User: The target is a DUF1330 domain-containing protein from Cellvibrionales: MSETLHVDSIEPSAEQLKALQAIDPEGPFHFVNFLAFKDEAEYPAEHKLAKAKLSGSDAYDKYGAVALAQIIQRGGRLITLNTVELEVIGSSGPWHRVATMEYPNIAAFLDMIADPVYQQALVHRDAGLKDTIVLVTRPQLKAPIG

The starting design is a 72-residue minibinder: AAEKFLDAAENAKGRRSVDEMHELARFFIEIVEELIDEPLDEPGLYAEVGRLKTPQEVVDYARELARKELGI

The two are predicted to dock like this:
């Protein structure tokens, strides 16, 4: 039985946003995104893609491309983009993808989410994403060992 | 945003396989579609990307798409 340690949601709570704005804003930060996709995307009935029958991940990818461009614009980077093969320990999922995005500081993240182009793309995220956990982390090492 | 993405793709071409560059070009097609807020022929454009044989060809393709659709 997995009573999950997280609340099923794709949006931060008001408390989570407040906490994010309260940390030391100097980065870099790695936002580690665990992503679960809907089988079929769910767009609003009026949207041009409402009858396209996209997979959840295909819909999400439309948002993901815009988000990545917005991150790069603000000095960030894509660190990893990984398909989940299996959960080898634990049972938090199922998860389909784990993506790590680097932001130079929290202000860059906050500026991105306020940007109208980013906001316009959120319809694709909402259409495709079933569940997520997003962890804000700081890298302990700046380059891989080995 | 589009220009910085293209610069990032240009900088990556010497370190990435053509298959990875295809993925970056597909991301770029989605970026352009969102910015112009008009549908592109995604299947056709994706097929064109898939026929490109080198990372440089992929970057050249993306820059030409940017020129045609975004004026950059």
């Amino acid at each position: 039985m997995s009573e999950t340690l997280h609340v099923d949601s794709i949006e931060p709570s008001a408390e989570q946003l407040k906490a994010l704005q309260a940390i030391d804003p100097e980065g870099p930060f790695h936002f580690v995104n665990f992503l679960a996709f809907k089988d079929e995307a769910e767009y609003p009935a009026e949207h041009k893609l409402a009858k396209a029958k996209l997979s959840g991940s295909d819909a999400y990818d439309k948002y993901g491309a815009v988000a990545l461009a917005q991150i790069i614009q603000r000095g960030g980077r894509l660190i990893t983009l990984n398909t989940v093969e299996l959960e080898v320990i634990g049972s938090s999922g199922p998860w389909h993808r784990v993506a790590t995005m680097e932001y130079p500081n929290i202000a860059a993240f906050l500026d991105m989410i306020a940007d109208p182009v980013y906001q316009q793309a959120l319809v694709h995220r909402d259409a495709g994403l079933k569940d997520t956990i997003v962890l804000v982390t700081r890298p302990q090492l700046k380059a891989p060992i080995g | 945003a589009a220009e910085k993405f293209l610069d990032a793709a240009e900088n990556a071409k010497g370190r990435r396989s053509v298959d990875e560059m295809h993925e970056l070009a597909r991301f770029f097609i989605e970026i352009v579609e969102e910015l112009i807020d008009e549908p592109l022929d995604e299947p056709g454009l994706y097929a064109e990307v898939g026929r490109l044989k080198t990372p440089q060809e992929v970057v050249d393709y993306a820059r030409e798409l940017a020129r045609k659709e975004l004026g950059i």

How does it sit on the target?

Reply: Its first two helices lie against a mostly helical surface. Binder F5, A8, F27 and I31 cover a nonpolar patch formed by target A65, L68, A69, I72 and L81, while binder E34 reaches target V66, Q120 and A121. Binder E30, E33 and E42 form salt bridges with target K62, and binder D37 pairs with target K48. All structures and binding outcomes here are computational predictions, not measurements.

User: What does F to N at position 27 do? That ring in helix 2 rests on target A65, L68 and L81.

Reply: The edit is expected to reduce affinity, so the start remains the working design. The mutant cannot be placed reliably on the target. A small polar amide is probably a poor substitute for a ring on this nonpolar patch.

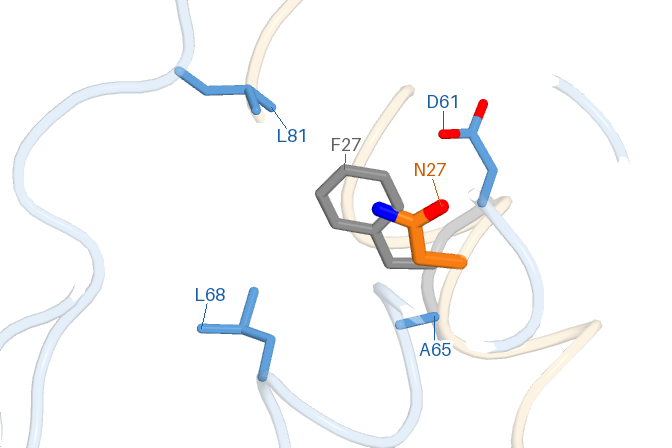
F to N at position 27, overlaid on the earlier pose, with the old side chain gray, the new one orange and target D61, A65, L68 and L81 blue. Throughout, dashed lines are the polar contacts of just the one model drawn; the text counts only contacts that most of the models share.

User: And A to M at position 1? This terminal alanine touches target A69 and makes a backbone hydrogen bond with Q73.

Reply: The modelled interface improves greatly, and this mutant becomes the working design. Methionine keeps target A69 and extends to Q70 and V117, probably covering surface that alanine is too short to reach.

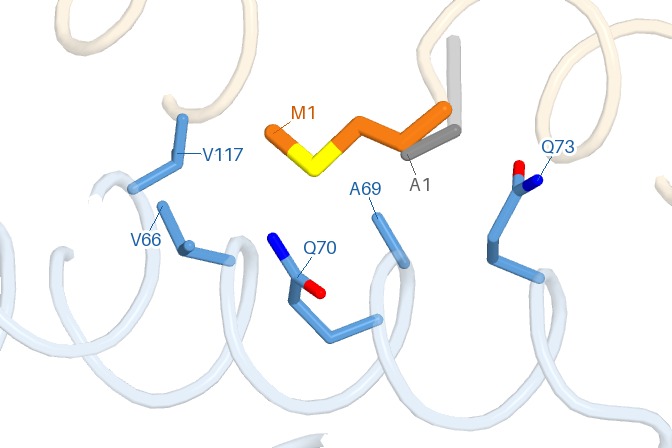
A to M at position 1, with target A69, Q70, Q73 and V117.

User: What about K to T at position 4, where the helix 1 lysine leans on target Q73?

Reply: It comes out behind in the prediction, so lysine stays. Threonine touches target I72 instead, and binder E34 loses its packing against target Q120. The longer side chain may be better placed to cover Q73.

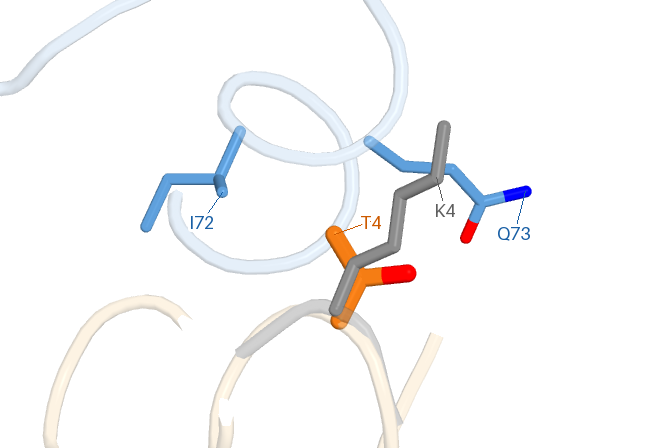
K to T at position 4, with target I72 and Q73.

User: Take A to F at position 8 with E to D at position 42. The alanine touches target I72, and the helix 3 glutamate pairs with target K62.

Reply: This mutant is inferior by the score, and neither edit is kept. Both new residues retain the same partners, so the contacts do not explain the result or show which edit is responsible.

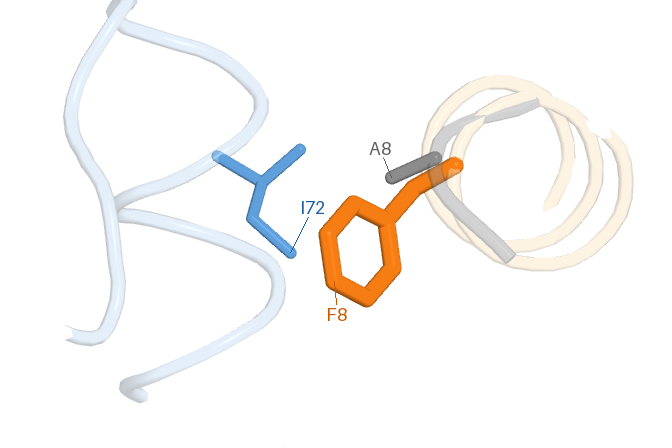
A to F at position 8, with target I72.

User: How about E to L at position 30? This helix 2 glutamate lies against target K62 and A65, forming a salt bridge with the lysine.

Reply: The edit is expected to enhance affinity and joins the working design. Leucine contacts target D61, K62 and A65, and binder M1 now also rests on target Q73. Charged residues have nonpolar stems, and covering them may be worth more than another salt bridge to K62.

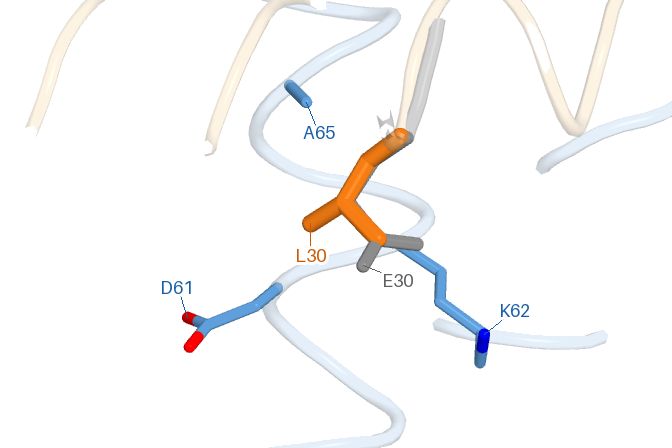
E to L at position 30, with target D61, K62 and A65.

User: What happens with M to Y at position 1? Methionine now touches target A69, Q70, Q73 and V117.

Reply: The modelled interface deteriorates sharply, and methionine stays. Tyrosine misses target Q70, while binder E34 loses its packing and hydrogen bonds with target Q120. The rigid ring may fit less easily than a flexible chain and shift the binder.

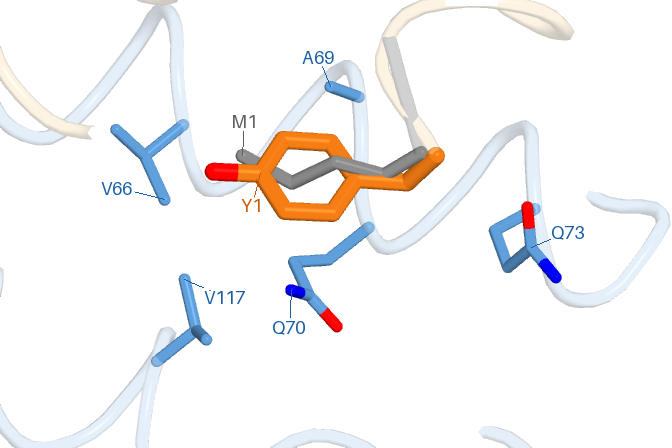
M to Y at position 1, with target A69, Q70, Q73 and V117.

User: And E to P at position 34? This helix 2 glutamate lies against target V66, Q120 and A121 and hydrogen-bonds to Q120 and H124.

Reply: The mutant falls far behind in the prediction and is set aside. Proline only grazes target V66, and binder D37 loses its salt bridge to target K48. Lacking a backbone amide hydrogen, proline may also distort the helix.

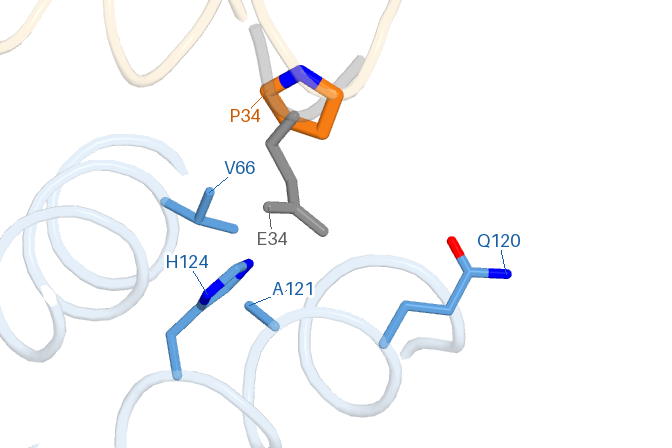
E to P at position 34, with target V66, Q120, A121 and H124.

User: Suppose K to T at position 4 comes with E to K at position 34. The lysine meets target Q73, and the glutamate meets target V66, Q120, A121 and H124.

Reply: Together they are expected to reduce affinity greatly, so neither is kept. Binder T4 makes only glancing contacts. Binder K34 keeps target V66 and a hydrogen bond to Q120, but loses A121 and H124. The threonine edit is unfavorable alone in an earlier design, so both edits may contribute.

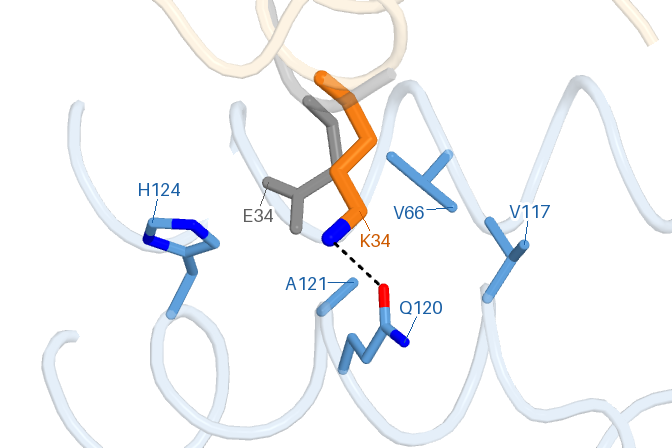
E to K at position 34, with target V66, Q120, A121 and H124.

User: What about E to M at position 34 alone, replacing that same glutamate beside target Q120 and A121?

Reply: It is far inferior by the score and is dropped. Methionine touches target V66 and V117 but leaves Q120, A121 and H124. It seems to give up the hydrogen bonds without enough packing in return.

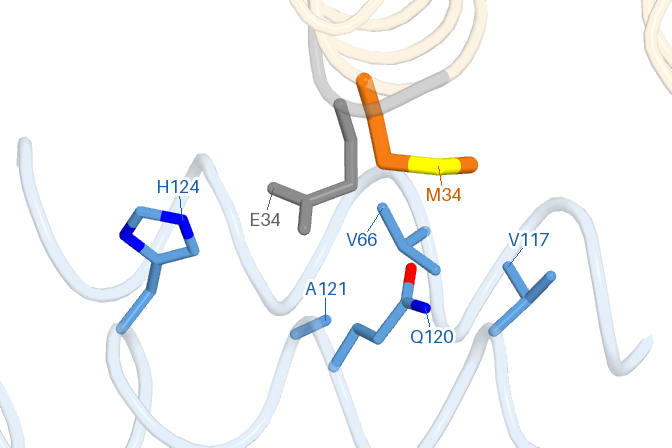
E to M at position 34, with target V66, V117, Q120 and A121.

User: How does F to E at position 27 fare, where the ring covers target A65, L68 and L81?

Reply: A large reduction in affinity is expected, so phenylalanine stays. No dependable bound arrangement emerges. Burying a charge on this nonpolar patch, near target D61, is probably costly.

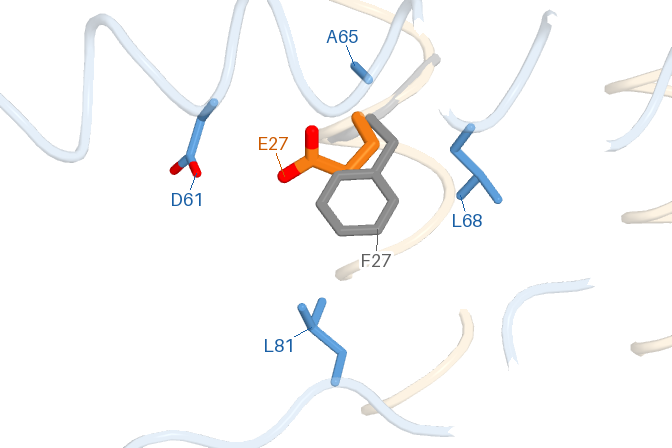
F to E at position 27, overlaid on the earlier pose, with target D61, A65, L68 and L81.

User: And M to T at position 1, where methionine spans target A69, Q70, Q73 and V117?

Reply: The modelled interface deteriorates, and the edit is not kept. Threonine holds only target A69 and the backbone hydrogen bond to Q73. Binder R26 gains a salt bridge to target D58, while binder E42 loses its own to target K62. Shorter reach is the likely problem.

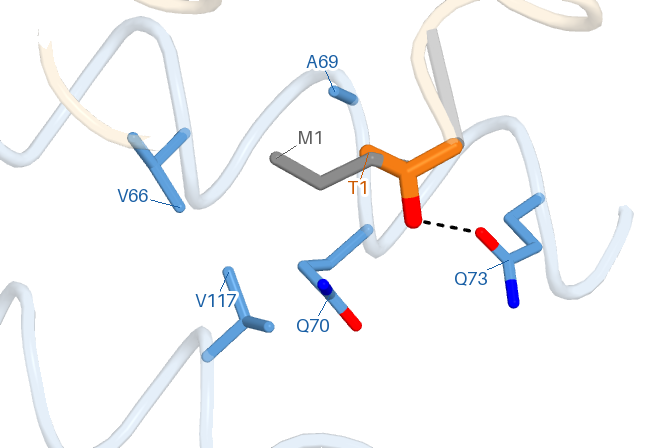
M to T at position 1, with target A69, Q70, Q73 and V117.

User: What of E to Q at position 69? This glutamate in binder helix 4 has no lasting contact with the target.

Reply: The mutant is about level in the prediction, leaving the working design unchanged. Glutamine also stays clear of the target, which probably explains why, though binder M1 loses its packing against target Q73.

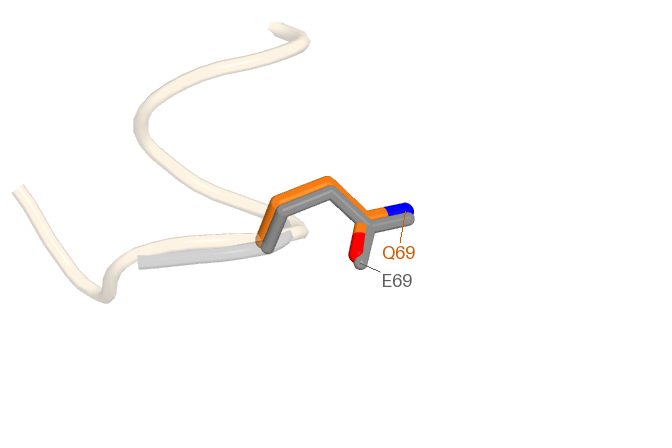
E to Q at position 69, with no target residue close enough to draw.

User: Consider L to I at position 30. Leucine rests on target D61, K62 and A65.

Reply: This mutant comes out far behind in the prediction, so leucine stays. Isoleucine misses target D61, and binder E34 loses its hydrogen bonds to target Q120. Although the two side chains are the same size, isoleucine branches nearer the backbone, which may spoil the fit of the helix.

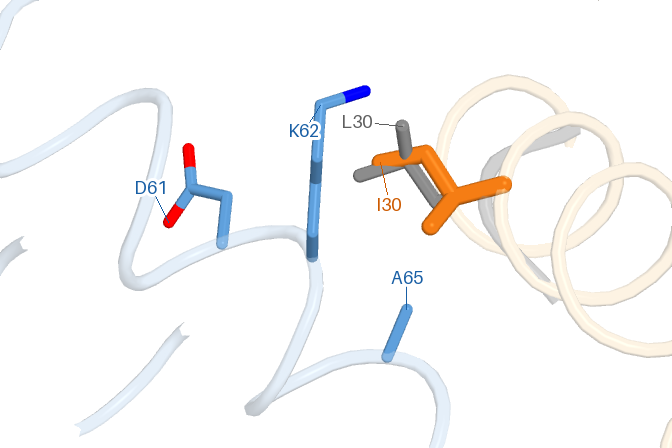
L to I at position 30, with target D61, K62 and A65.

User: What about F to I at position 27 with E to S at position 34? The ring covers target A65, L68 and L81, and the glutamate reaches target V66, Q120, A121 and H124.

Reply: The pair is inferior by the score and is set aside. Isoleucine keeps target A65 and L68 but loses L81, and serine merely brushes target V66. Both smaller residues cover less of the target, so either could be responsible.

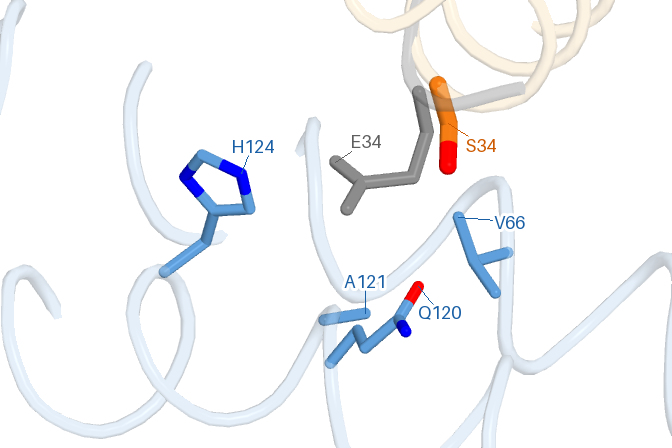
E to S at position 34, with target V66, Q120, A121 and H124.

User: And M to L at position 1, again starting from contacts with target A69, Q70, Q73 and V117?

Reply: Predicted affinity is essentially unchanged, and methionine stays. Leucine keeps target A69, Q70 and the backbone hydrogen bond to Q73. Reaching Q70 may be what matters, since methionine and leucine do so while alanine, threonine and tyrosine do not.

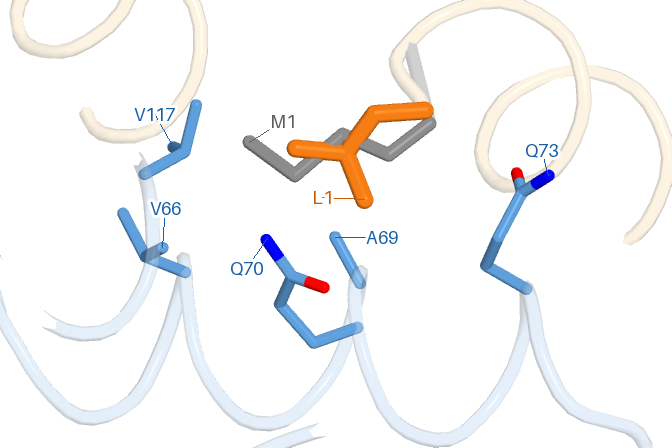
M to L at position 1, with target A69, Q70, Q73 and V117.

User: What does E to V at position 42 do? The glutamate pairs with target K62.

Reply: It roughly ties by the score and is not carried forward. Valine makes no persistent contact, and binder E34 loses some contact with target Q120. The salt bridge may be dispensable because binder E33 also pairs with target K62.

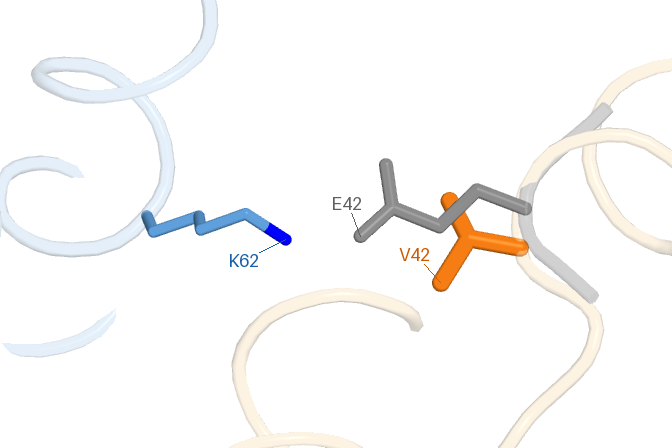
E to V at position 42, with target K62.

User: Take I to L at position 31 with E to F at position 34. The helix 2 isoleucine touches target A65 and A69, and the glutamate meets target V66, Q120, A121 and H124.

Reply: The modelled interface improves, and both edits enter the working design. Binder L31 sits on target V66 and A69, and binder F34 covers target V66, V117, Q120 and A121. Binder F27 gains target D61 and G64, though binder M1 loses target Q73 and V117, and binder F5 loses target I72. Broad packing by the new ring may make up for the lost hydrogen bonds, but neither edit can be credited alone.

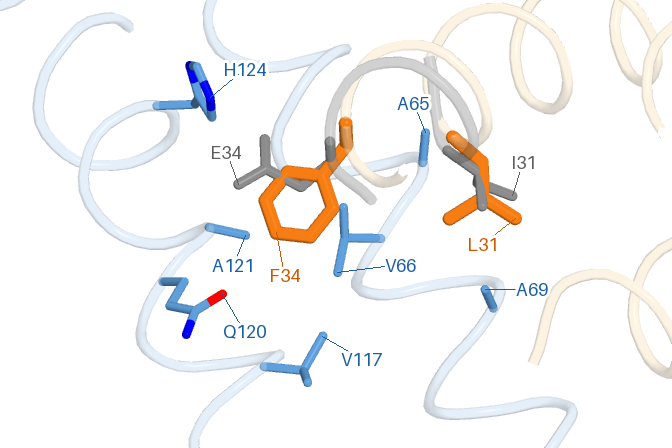
I to L at position 31 and E to F at position 34, with target V66, A69, V117, Q120 and A121.

User: How about A to S at position 12, a helix 1 site with no regular target contact?

Reply: The prediction hardly moves, so alanine stays. Serine does not engage the target either, and a small change outside the interface is presumably easy to tolerate.

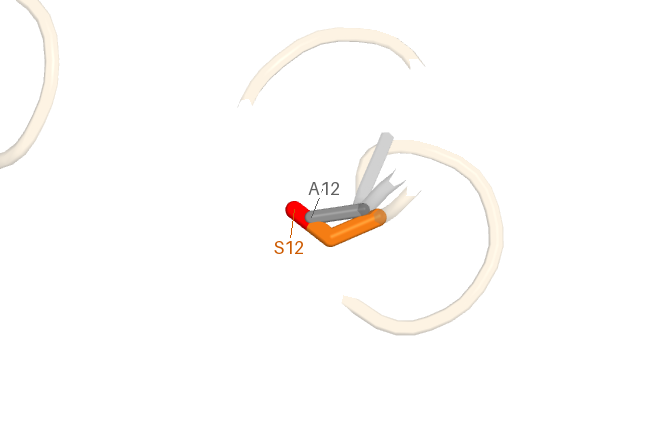
A to S at position 12, with no target residue close enough to draw.

User: And E to V at position 42 in this working design, where glutamate still pairs with target K62?

Reply: Expected affinity is again about the same, and glutamate stays. Valine has no stable partner, and binder R26 and F27 lose their contacts with target D61. The salt bridge from position 42 again appears to contribute little.

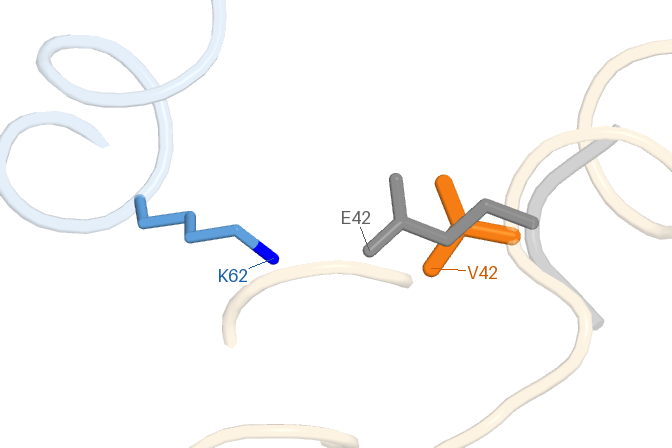
E to V at position 42, with target K62.

User: Which design ranks highest overall?

Reply: The working design that carries A to M at position 1, E to L at position 30, I to L at position 31 and E to F at position 34. It comes out far ahead of the start in the prediction, and its interface is modelled with confidence.

Its sequence is: MAEKFLDAAENAKGRRSVDEMHELARFFILLVEFLIDEPLDEPGLYAEVGRLKTPQEVVDYARELARKELGI

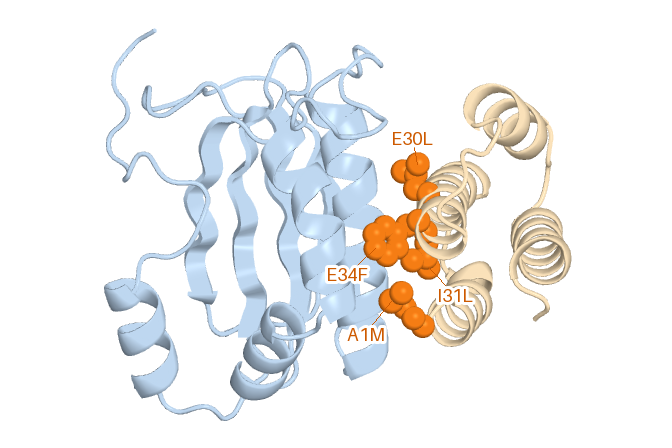
The whole final complex, with the target pale blue, the binder pale orange and side chains that differ from the start as orange spheres.

User: What does this target want from a binder?

Reply: The predictions favor well-fitted nonpolar side chains along binder helix 2. That means phenylalanine at 27 over target A65 and L81, and leucine at 30 against target D61 and K62. Leucine at 31 and phenylalanine at 34, supported only as a pair, cover target V66, A69, V117, Q120 and A121.

At binder position 1, they favor methionine or leucine, which reach target Q70, and at 4, lysine over threonine. Binder F5 and A8 complete the nonpolar face. Binder R26, E33 and D37 supply salt bridges that no mutant tests directly, while the one from binder E42 appears optional.

The predictions argue against asparagine or glutamate at binder position 27, isoleucine at 30, and short residues or tyrosine at 1. At 34, they disfavor proline and other replacements that give up packing against target Q120 and A121. Being nonpolar is not enough on this surface: the favored side chains also have the shape and reach to cover their part of it.